The target is a dehydratase from Alphaproteobacteria. Its binding site consists of strands with neighbouring helices and loops.

Target sequence: MSDLLHYEDFPEGLVIPLGTHHLPKEEVIAYAEEWDPQPFHVDEDEAERSVLGGLAASGWQSCAILIRLSVEGYANRSAAMASNAMEECRWLRPVFAGETLTGRATVLSRRISAKRPEMGILKMKFELLNTQGELKCDVIGVQFMKVRHP

Starting minibinder, 93 residues: GPKKKSKEEVAKIAEEAAEEYLGGAPEMSEEERFKAVDKMGKKMFEKVPDYSDMENKFLVMDLKNWAKKNPDATAEDIAKIYMFFYSAIRDAR

This is the structural model for those sequences.
Amino acid sequence: MSDLLHYEDFPEGLVIPLGTHHLPKEEVIAYAEEWDPQPFHVDEDEAERSVLGGLAASGWQSCAILIRLSVEGYANRSAAMASNAMEECRWLRPVFAGETLTGRATVLSRRISAKRPEMGILKMKFELLNTQGELKCDVIGVQFMKVRHP
Amino acid sequence: GPKKKSKEEVAKIAEEAAEEYLGGAPEMSEEERFKAVDKMGKKMFEKVPDYSDMENKFLVMDLKNWAKKNPDATAEDIAKIYMFFYSAIRDAR
């Protein structure tokens, strides 16, 4: 089994491509019915008549897709600790049912905790984009990551 | 320093590398495809060294994961997906 990635493998400035996610209509509606049942997220006719002009995913679903892409893209390949501090979240463009999305994470800064030298602290920017490179949303958050012990 | 290759030049290199190592992709086993993707990734990093070794490792893993989910993918498909991930990294800079 390959060794997990650790803090030392995430230098400042690292750009991580997070893979892709295709977002079918059924997924949009199912999420919104449970968590964000605004008409333009659950009903195609209402969505088409709305200012959005089509069935759009909840902004919270966009964040959920980003975390899923991050889990698959780096977190499950690493000694990531359970930690999530969010400094900001921006919903810049609608995400429509049927779109294919990609994620991208950038290590903005990092440090080792002074009190817990086994704990690395990564400040990261997470971006959700469409296939044309248009930014849909971004999140700045904190990832705790174990420091490697040789 | 050396001039950075255009995305179009990188795409051509990716197409050639994918054909070289993945020309038989749909008929390959999953293990064979993973080894071929590793070889493609190494070739691409040698020819287009405008990202870090660690970034290339993430890109290769994304490509392997995509290929696993798309067993019928051809070398051409894999080259296009390489360019998708490569562009995500490049455009961030």
């Amino acid at each position: 089994m390959s060794d997990l990635l650790h803090y030392e493998d995430f230098p400042e400035g690292l750009v991580i491509p997070l893979g892709t996610h295709h977002l079918p209509k059924e997924e949009v509606i199912a999420y919104a019915e449970e968590w964000d049942p605004q008409p333009f997220h659950v009903d195609e006719d209402e969505a088409e008549r709305s200012v959005l002009g089509g069935l759009a995913a909840s902004g919270w679903q966009s964040c959920a897709i980003l975390i899923r892409l991050s889990v698959e893209g780096y977190a499950n390949r690493s000694a990531a600790m359970a930690s999530n501090a969010m400094e900001e979240c921006r919903w810049l463009r609608p995400v429509f049912a049927g779109e294919t999305l990609t994620g991208r994470a950038t290590v903005l800064s990092r440090r080792i905790s002074a009190k817990r030298p086994e704990m690395g602290i990564l400040k990261m920017k997470f971006e959700l984009l469409n296939t044309q490179g248009e930014l849909k949303c971004d999140v700045i958050g904190v990832q705790f990551m174990k420091v490697r012990h040789p | 320093g050396p001039k950075k290759k255009s995305k179009e030049e990188v795409a051509k290199i990716a197409e050639e590398a994918a054909e070289e190592y993945l020309g038989g992709a749909p008929e390959m086993s999953e293990e064979e495809r993973f080894k071929a993707v590793d070889k493609m990734g190494k070739k691409m990093f040698e020819k287009v060294p405008d990202y870090s070794d660690m970034e290339n490792k993430f890109l290769v893993m994304d490509l392997k994961n995509w290929a696993k989910k798309n067993p019928d993918a051809t070398a051409e498909d894999i080259a296009k997906i390489y360019m998708f991930f490569y562009s995500a990294i490049r455009d961030a800079r």

All structures and binding effects here are computed rather than measured. Edits always concern binder residues, and each candidate is built from and compared with the working design, the best one so far.

## Candidate 1

Q: Glu55, in binder helix 3, rests against target Leu14 and Val15 and hydrogen-bonds to the Val15 backbone. Phe85, in helix 4, covers target Pro17, Gly19 and Thr20. Would you predict a stronger or weaker binder with Glu55Phe and Phe85Ser?

A: Weaker, by prediction. No reliable pose emerges. Phenylalanine's side chain cannot form that hydrogen bond, but either edit could be responsible.

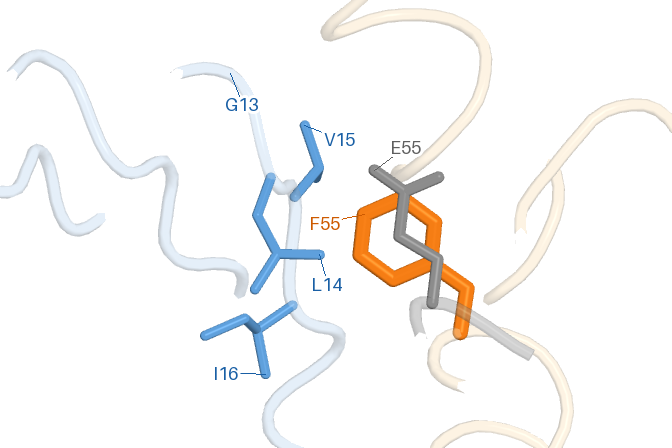
Glu55Phe near target Gly13 to Ile16, with the old side chain gray, the new one orange and target residues blue. The close-ups each come from a single predicted structure, whose polar contacts are dashed; a bond that most other predictions lack is treated as absent in the text.

## Candidate 2

Q: Good or bad for predicted binding: Glu55His, at the contact with target Leu14 and Val15, plus Asp91Pro, where helix 4 grazes target Arg104?

A: Bad, as modelled. The binder's placement is uncertain. Histidine may miss the backbone bond, and proline may disturb the helix.

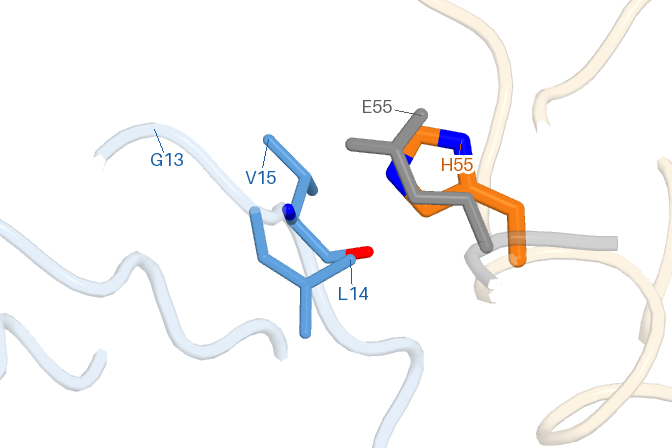
Glu55His beside target Gly13, Leu14 and Val15.

## Candidate 3

Q: Binder Asp91 grazes target Arg104, while binder Ala92 nestles against target Val15 and Arg104. How do Asp91Trp and Ala92Arg affect recognition?

A: Predicted recognition suffers. There is no dependable pose, so crowding by the larger side chains is only a possibility.

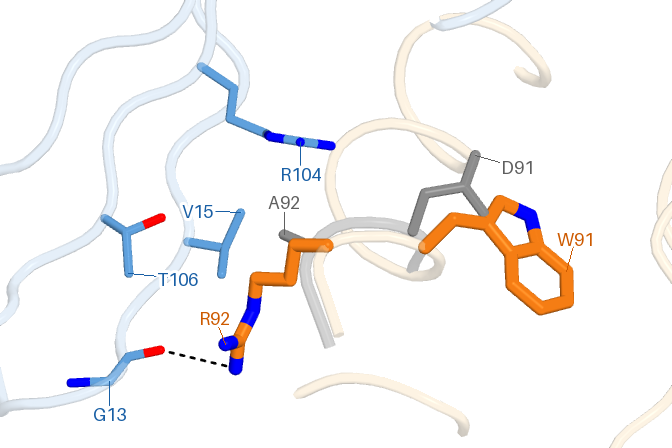
Asp91Trp and Ala92Arg with target Gly13, Val15, Arg104 and Thr106.

## Candidate 4

Q: Glu55Val replaces the hydrogen-bond partner of target Val15, and Lys69Asn changes a helix 3 residue that brushes target Glu72. Stronger or weaker?

A: Weaker binding is predicted, with no trustworthy pose. Valine lacks a hydrogen-bonding side chain and suits helices poorly, though its effect is not isolated.

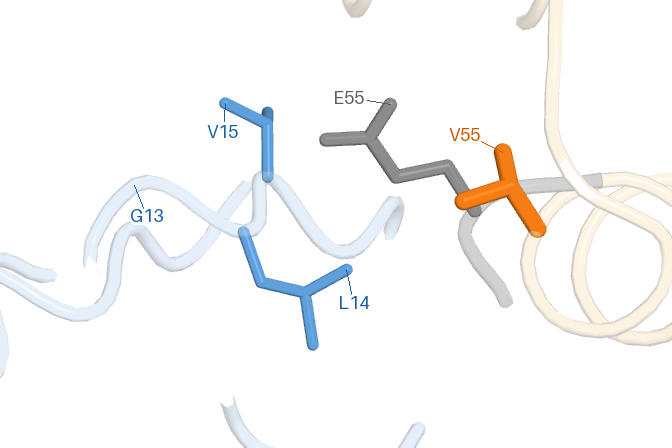
Glu55Val beside target Gly13, Leu14 and Val15.

## Candidate 5

Q: Met61, in binder helix 3, leans on target Arg77, and binder Ala92 on target Val15 and Arg104. Are Met61Glu and Ala92Gly good or bad?

A: Neither, by prediction, so the starting design stays. Glu61 still meets target Arg77, while Gly92 only skims its partners. Binder Glu55 and Ile89 lose their packing against target Val15, but binder Asp62 gains a hydrogen bond to the target Gly19 backbone, which may compensate.

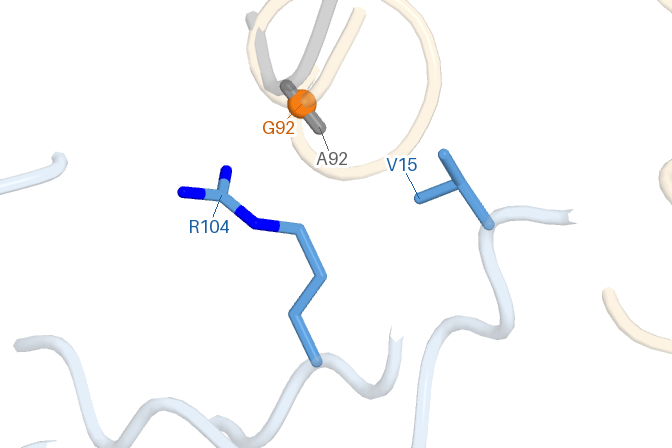
Ala92Gly with target Val15 and Arg104.

## Candidate 6

Q: Binder Phe85 lies across target Pro17, Gly19 and Thr20. What does Phe85Leu do to recognition?

A: Predicted recognition improves greatly, and this becomes the working design. Leu85 rests on target Gly19 alone. Binder Asp62 shifts from target Pro17 to Leu18 and Gly19, hydrogen-bonding to the latter's backbone. The ring is probably too bulky for the binder to settle against this strand.

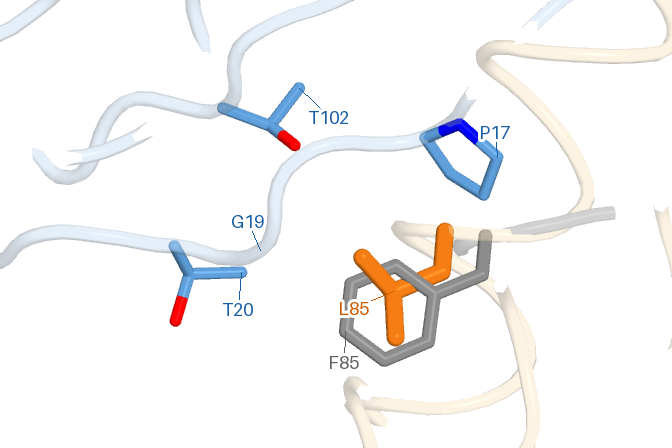
Phe85Leu with target Pro17, Gly19, Thr20 and Thr102.

## Candidate 7

Q: Binder Asp91 makes only glancing contact with target Arg104. Would you expect a stronger or weaker binder from Asp91Leu?

A: Weaker, as computed. Leu91 merely brushes target Arg104 and Gly133. The edit may give up a loose charge attraction while burying little hydrophobic surface.

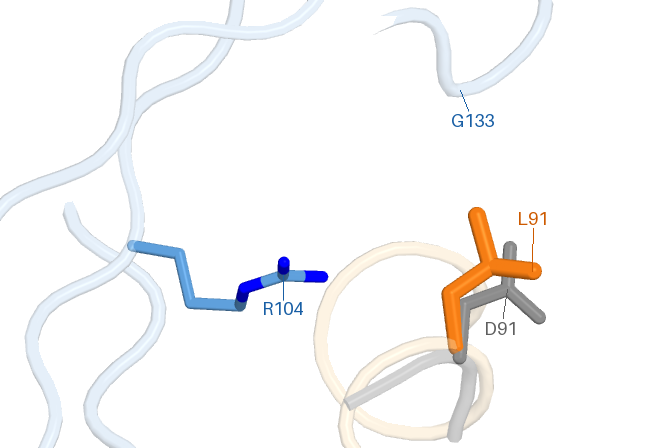
Asp91Leu with target Arg104 and Gly133.

## Candidate 8

Q: In binder helix 4, Phe84 spans target Thr20, Thr100, Leu101, Thr102, Asn130 and Thr131, and Leu85 meets target Gly19. Good or bad: Phe84Tyr with Leu85Ala?

A: Good for predicted binding, and both are carried forward. Tyr84 contacts target Thr20 and Thr131, and Ala85 meets target Pro17. Binder Asn65 gains hydrogen bonds to target Arg77 and the Glu72 backbone, while binder Asp62 loses its bond to target Gly19. The pair may seat helix 3 more favorably.

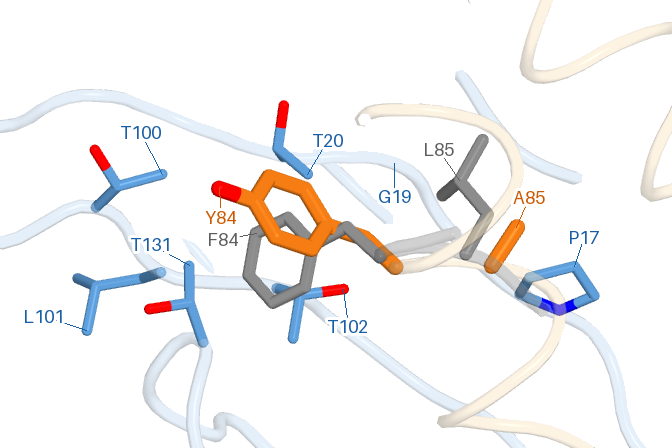
Phe84Tyr and Leu85Ala among target residues including Pro17, Gly19, Thr20 and Thr131.

## Candidate 9

Q: Binder Asp62 now only skims target Pro17, Leu18 and Gly19, while binder Tyr84 lies against target Thr20 and Thr131. How does recognition respond to Asp62Ala and Tyr84Val?

A: Modelled recognition improves, and both edits join the working design. Ala62 lightly touches target Pro17 and Gly19, and Val84 fits against target Thr102 and Thr131. Shedding an unpaired charge may help, as may valine's fit against the threonines.

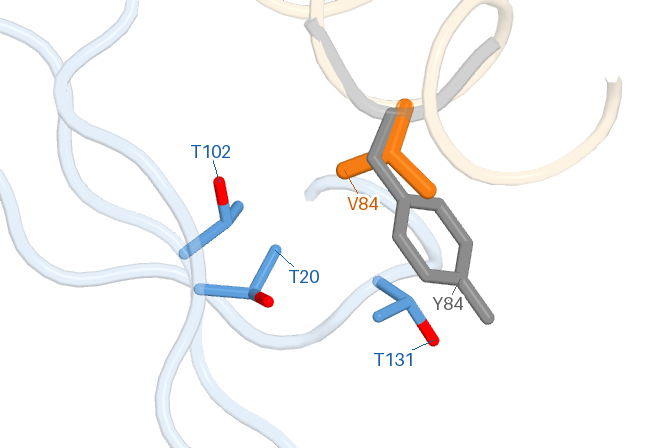
Tyr84Val with target Thr20, Thr102 and Thr131.

## Candidate 10

Q: Binder Ala92 sits against target Val15 and Arg104, and the binder's terminal Arg93 grazes target Gly13 and Val15. Stronger or weaker with Ala92Asp and Arg93Asn?

A: Much weaker, by prediction. Neither new residue keeps a consistent contact. Binder Glu55 and Ile89 stop packing against target Val15, which seems to outweigh a new salt bridge from binder Asp91 to target Arg104.

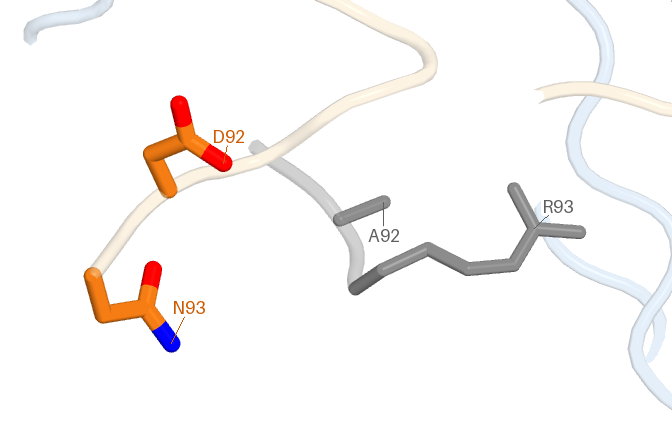
Ala92Asp and Arg93Asn, with the old binder laid onto the new pose and no target residue near enough to draw.

## Candidate 11

Q: Good or bad: Val84Glu, where valine lies against target Thr102 and Thr131?

A: Bad for computed binding. Glu84 leaves both threonines and hardly reaches target Thr20. A charged group probably prefers water to this uncharged patch.

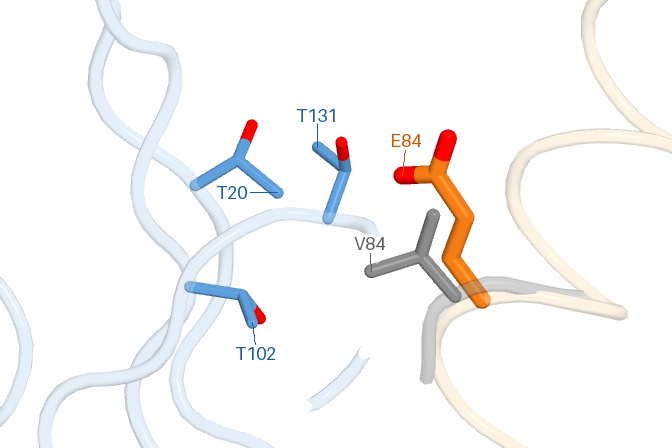
Val84Glu with target Thr20, Thr102 and Thr131.

## Candidate 12

Q: Binder Glu55 bonds to the target Val15 backbone, and its helix neighbour Phe58 sits among target Leu5, Phe10, Leu14, Ile16 and Tyr74. What happens to recognition with Glu55Pro and Phe58Tyr?

A: Predicted recognition suffers badly, and no convincing pose is found. Proline cannot make glutamate's bond and may bend helix 3, while tyrosine's hydroxyl may be unwelcome in a hydrophobic pocket.

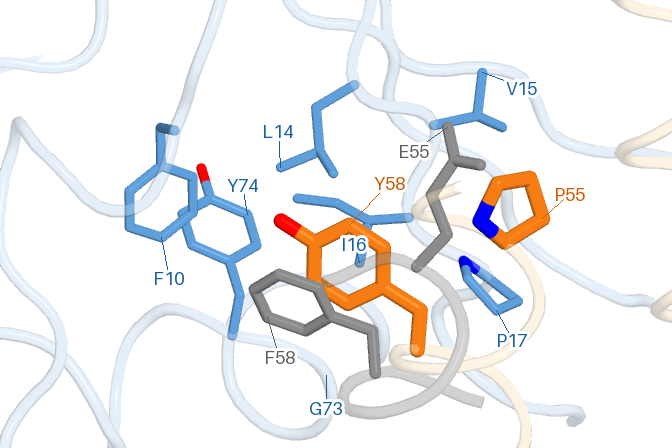
Glu55Pro and Phe58Tyr laid onto the earlier design's pose, near target residues including Phe10, Leu14, Val15 and Tyr74.

## Candidate 13

Q: Met54, in binder helix 3, contacts target Asp9 and Leu14, and binder Ala92 contacts target Val15 and Arg104. Would you call the result of Met54Ile and Ala92Gly stronger or weaker?

A: Weaker, as modelled. Ile54 only brushes target Asp9, Pro11 and Leu14, and Gly92 scarcely reaches its partners. Binder Glu55 and Ile89 again lose packing against target Val15. Looser packing at either position could explain it.

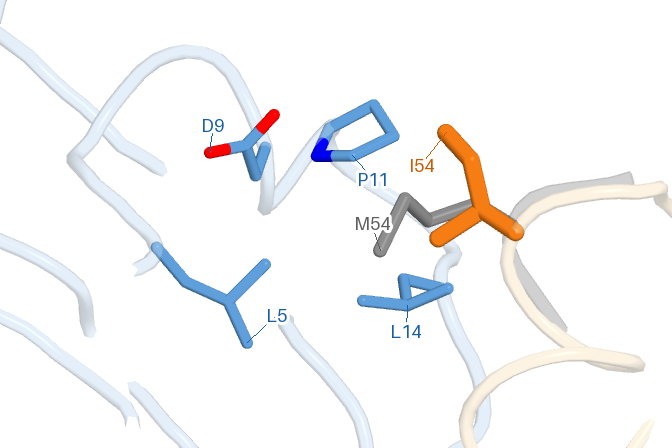
Met54Ile with target Leu5, Asp9, Pro11 and Leu14.

## Candidate 14

Q: Binder Ala85 rests on target Pro17. Is Ala85Leu good or bad?

A: Neither: predicted binding is comparable, and Ala85 stays. Leu85 reaches target Pro17 and Gly19, and binder Leu59 also meets that proline. The position apparently accepts either aliphatic side chain.

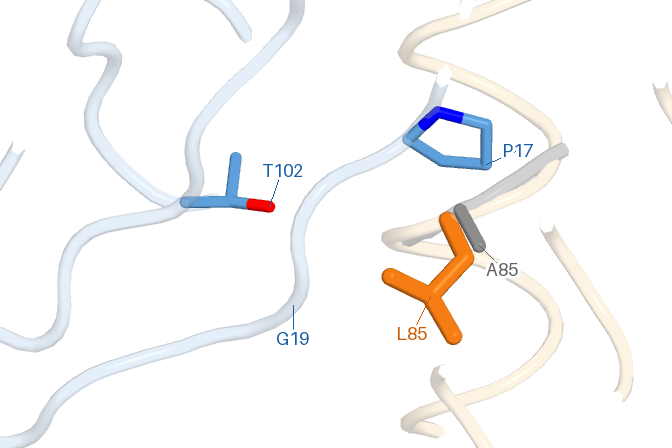
Ala85Leu with target Pro17, Gly19 and Thr102.

## Candidate 15

Q: Binder Glu55 both lies along target Leu14 and Val15 and bonds to the Val15 backbone. How does Glu55Asn affect recognition?

A: Computed recognition suffers greatly. Asn55 keeps the hydrogen bond but loses the packing, and binder Ala85 leaves target Pro17. The bond alone seems insufficient, so glutamate's length or charge probably matters too.

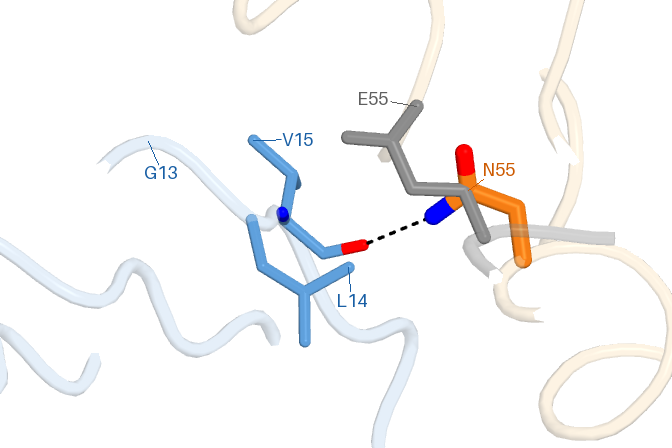
Glu55Asn beside target Gly13, Leu14 and Val15.

## Candidate 16

Q: Glu55Tyr alters the contact with target Leu14 and Val15, and Val84Thr the one with target Thr102 and Thr131. Stronger or weaker?

A: Far weaker binding is predicted. Thr84 keeps both partners, but Tyr55 meets only target Leu14, without the backbone bond. Binder Phe58 loses target Phe10 and Tyr74, and binder Ala85 loses target Pro17, suggesting a wider shift in fit.

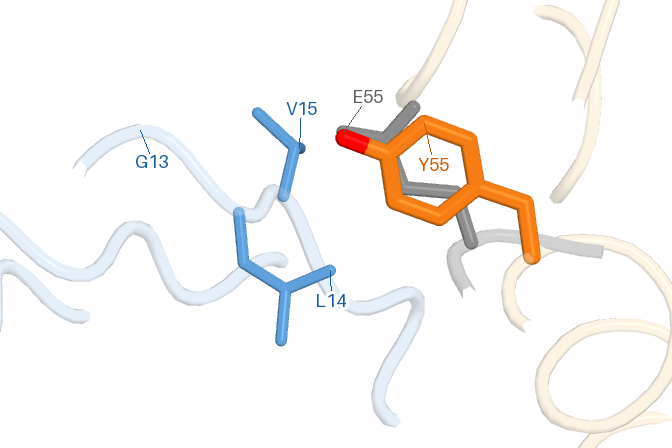
Glu55Tyr beside target Gly13, Leu14 and Val15.

## Candidate 17

Q: Binder Lys69 now forms a salt bridge with target Glu72 but lies near the like charge of target Arg68. Good or bad: Lys69Tyr?

A: Bad, by prediction. Tyr69 just grazes target Glu72. The salt bridge is probably worth more than relief from the repulsion.

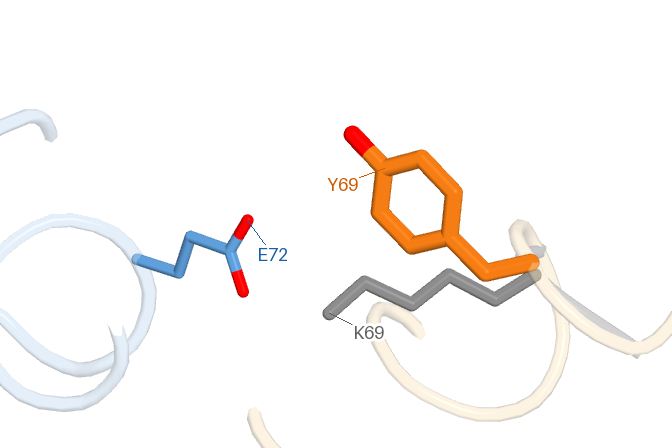
Lys69Tyr with target Glu72.

## What this target wants

The best design overall is candidate 9, which carries Asp62Ala, Phe84Val and Phe85Ala and is predicted to bind far better than the start.

Final sequence: GPKKKSKEEVAKIAEEAAEEYLGGAPEMSEEERFKAVDKMGKKMFEKVPDYSDMENKFLVMALKNWAKKNPDATAEDIAKIYMVAYSAIRDAR

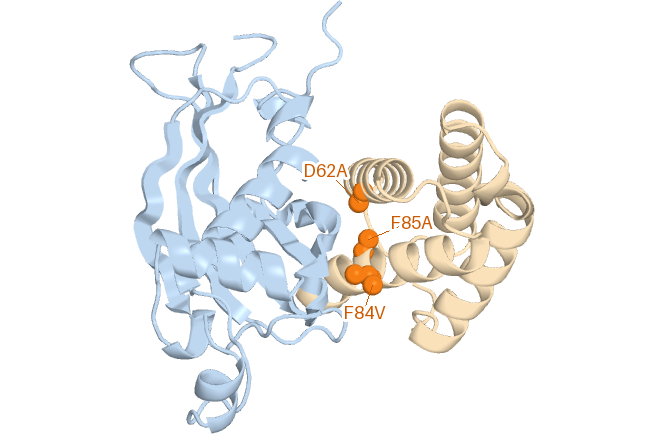
The final complex, with the target pale blue, the binder pale orange and side chains that differ from the start as orange spheres.

On binder helix 3, the predictions favor Glu55, which combines packing with a hydrogen bond to the target Val15 backbone. Every candidate replacing it fares worse, although only Glu55Asn tests it alone. Beside it, binder Met54 covers target Leu14, and binder Phe58 fills the hydrophobic pocket. Further along, binder Met61 meets target Arg77, while the polar Asn65 and positive Lys69 engage target Glu72.

On helix 4, they favor compact nonpolar side chains: valine at 84 against the target threonines, and alanine or leucine at 85 by target Pro17. Binder Ile89 and Ala92 cover target Val15, and the binder Ala88 backbone hydrogen-bonds to target Arg104.

The predictions argue against phenylalanine at binder position 85, glutamate at 84, leucine at 91 and tyrosine at 69. Less certainly, since the edits come in pairs, they also disfavor prolines in these helices and charged residues at 92.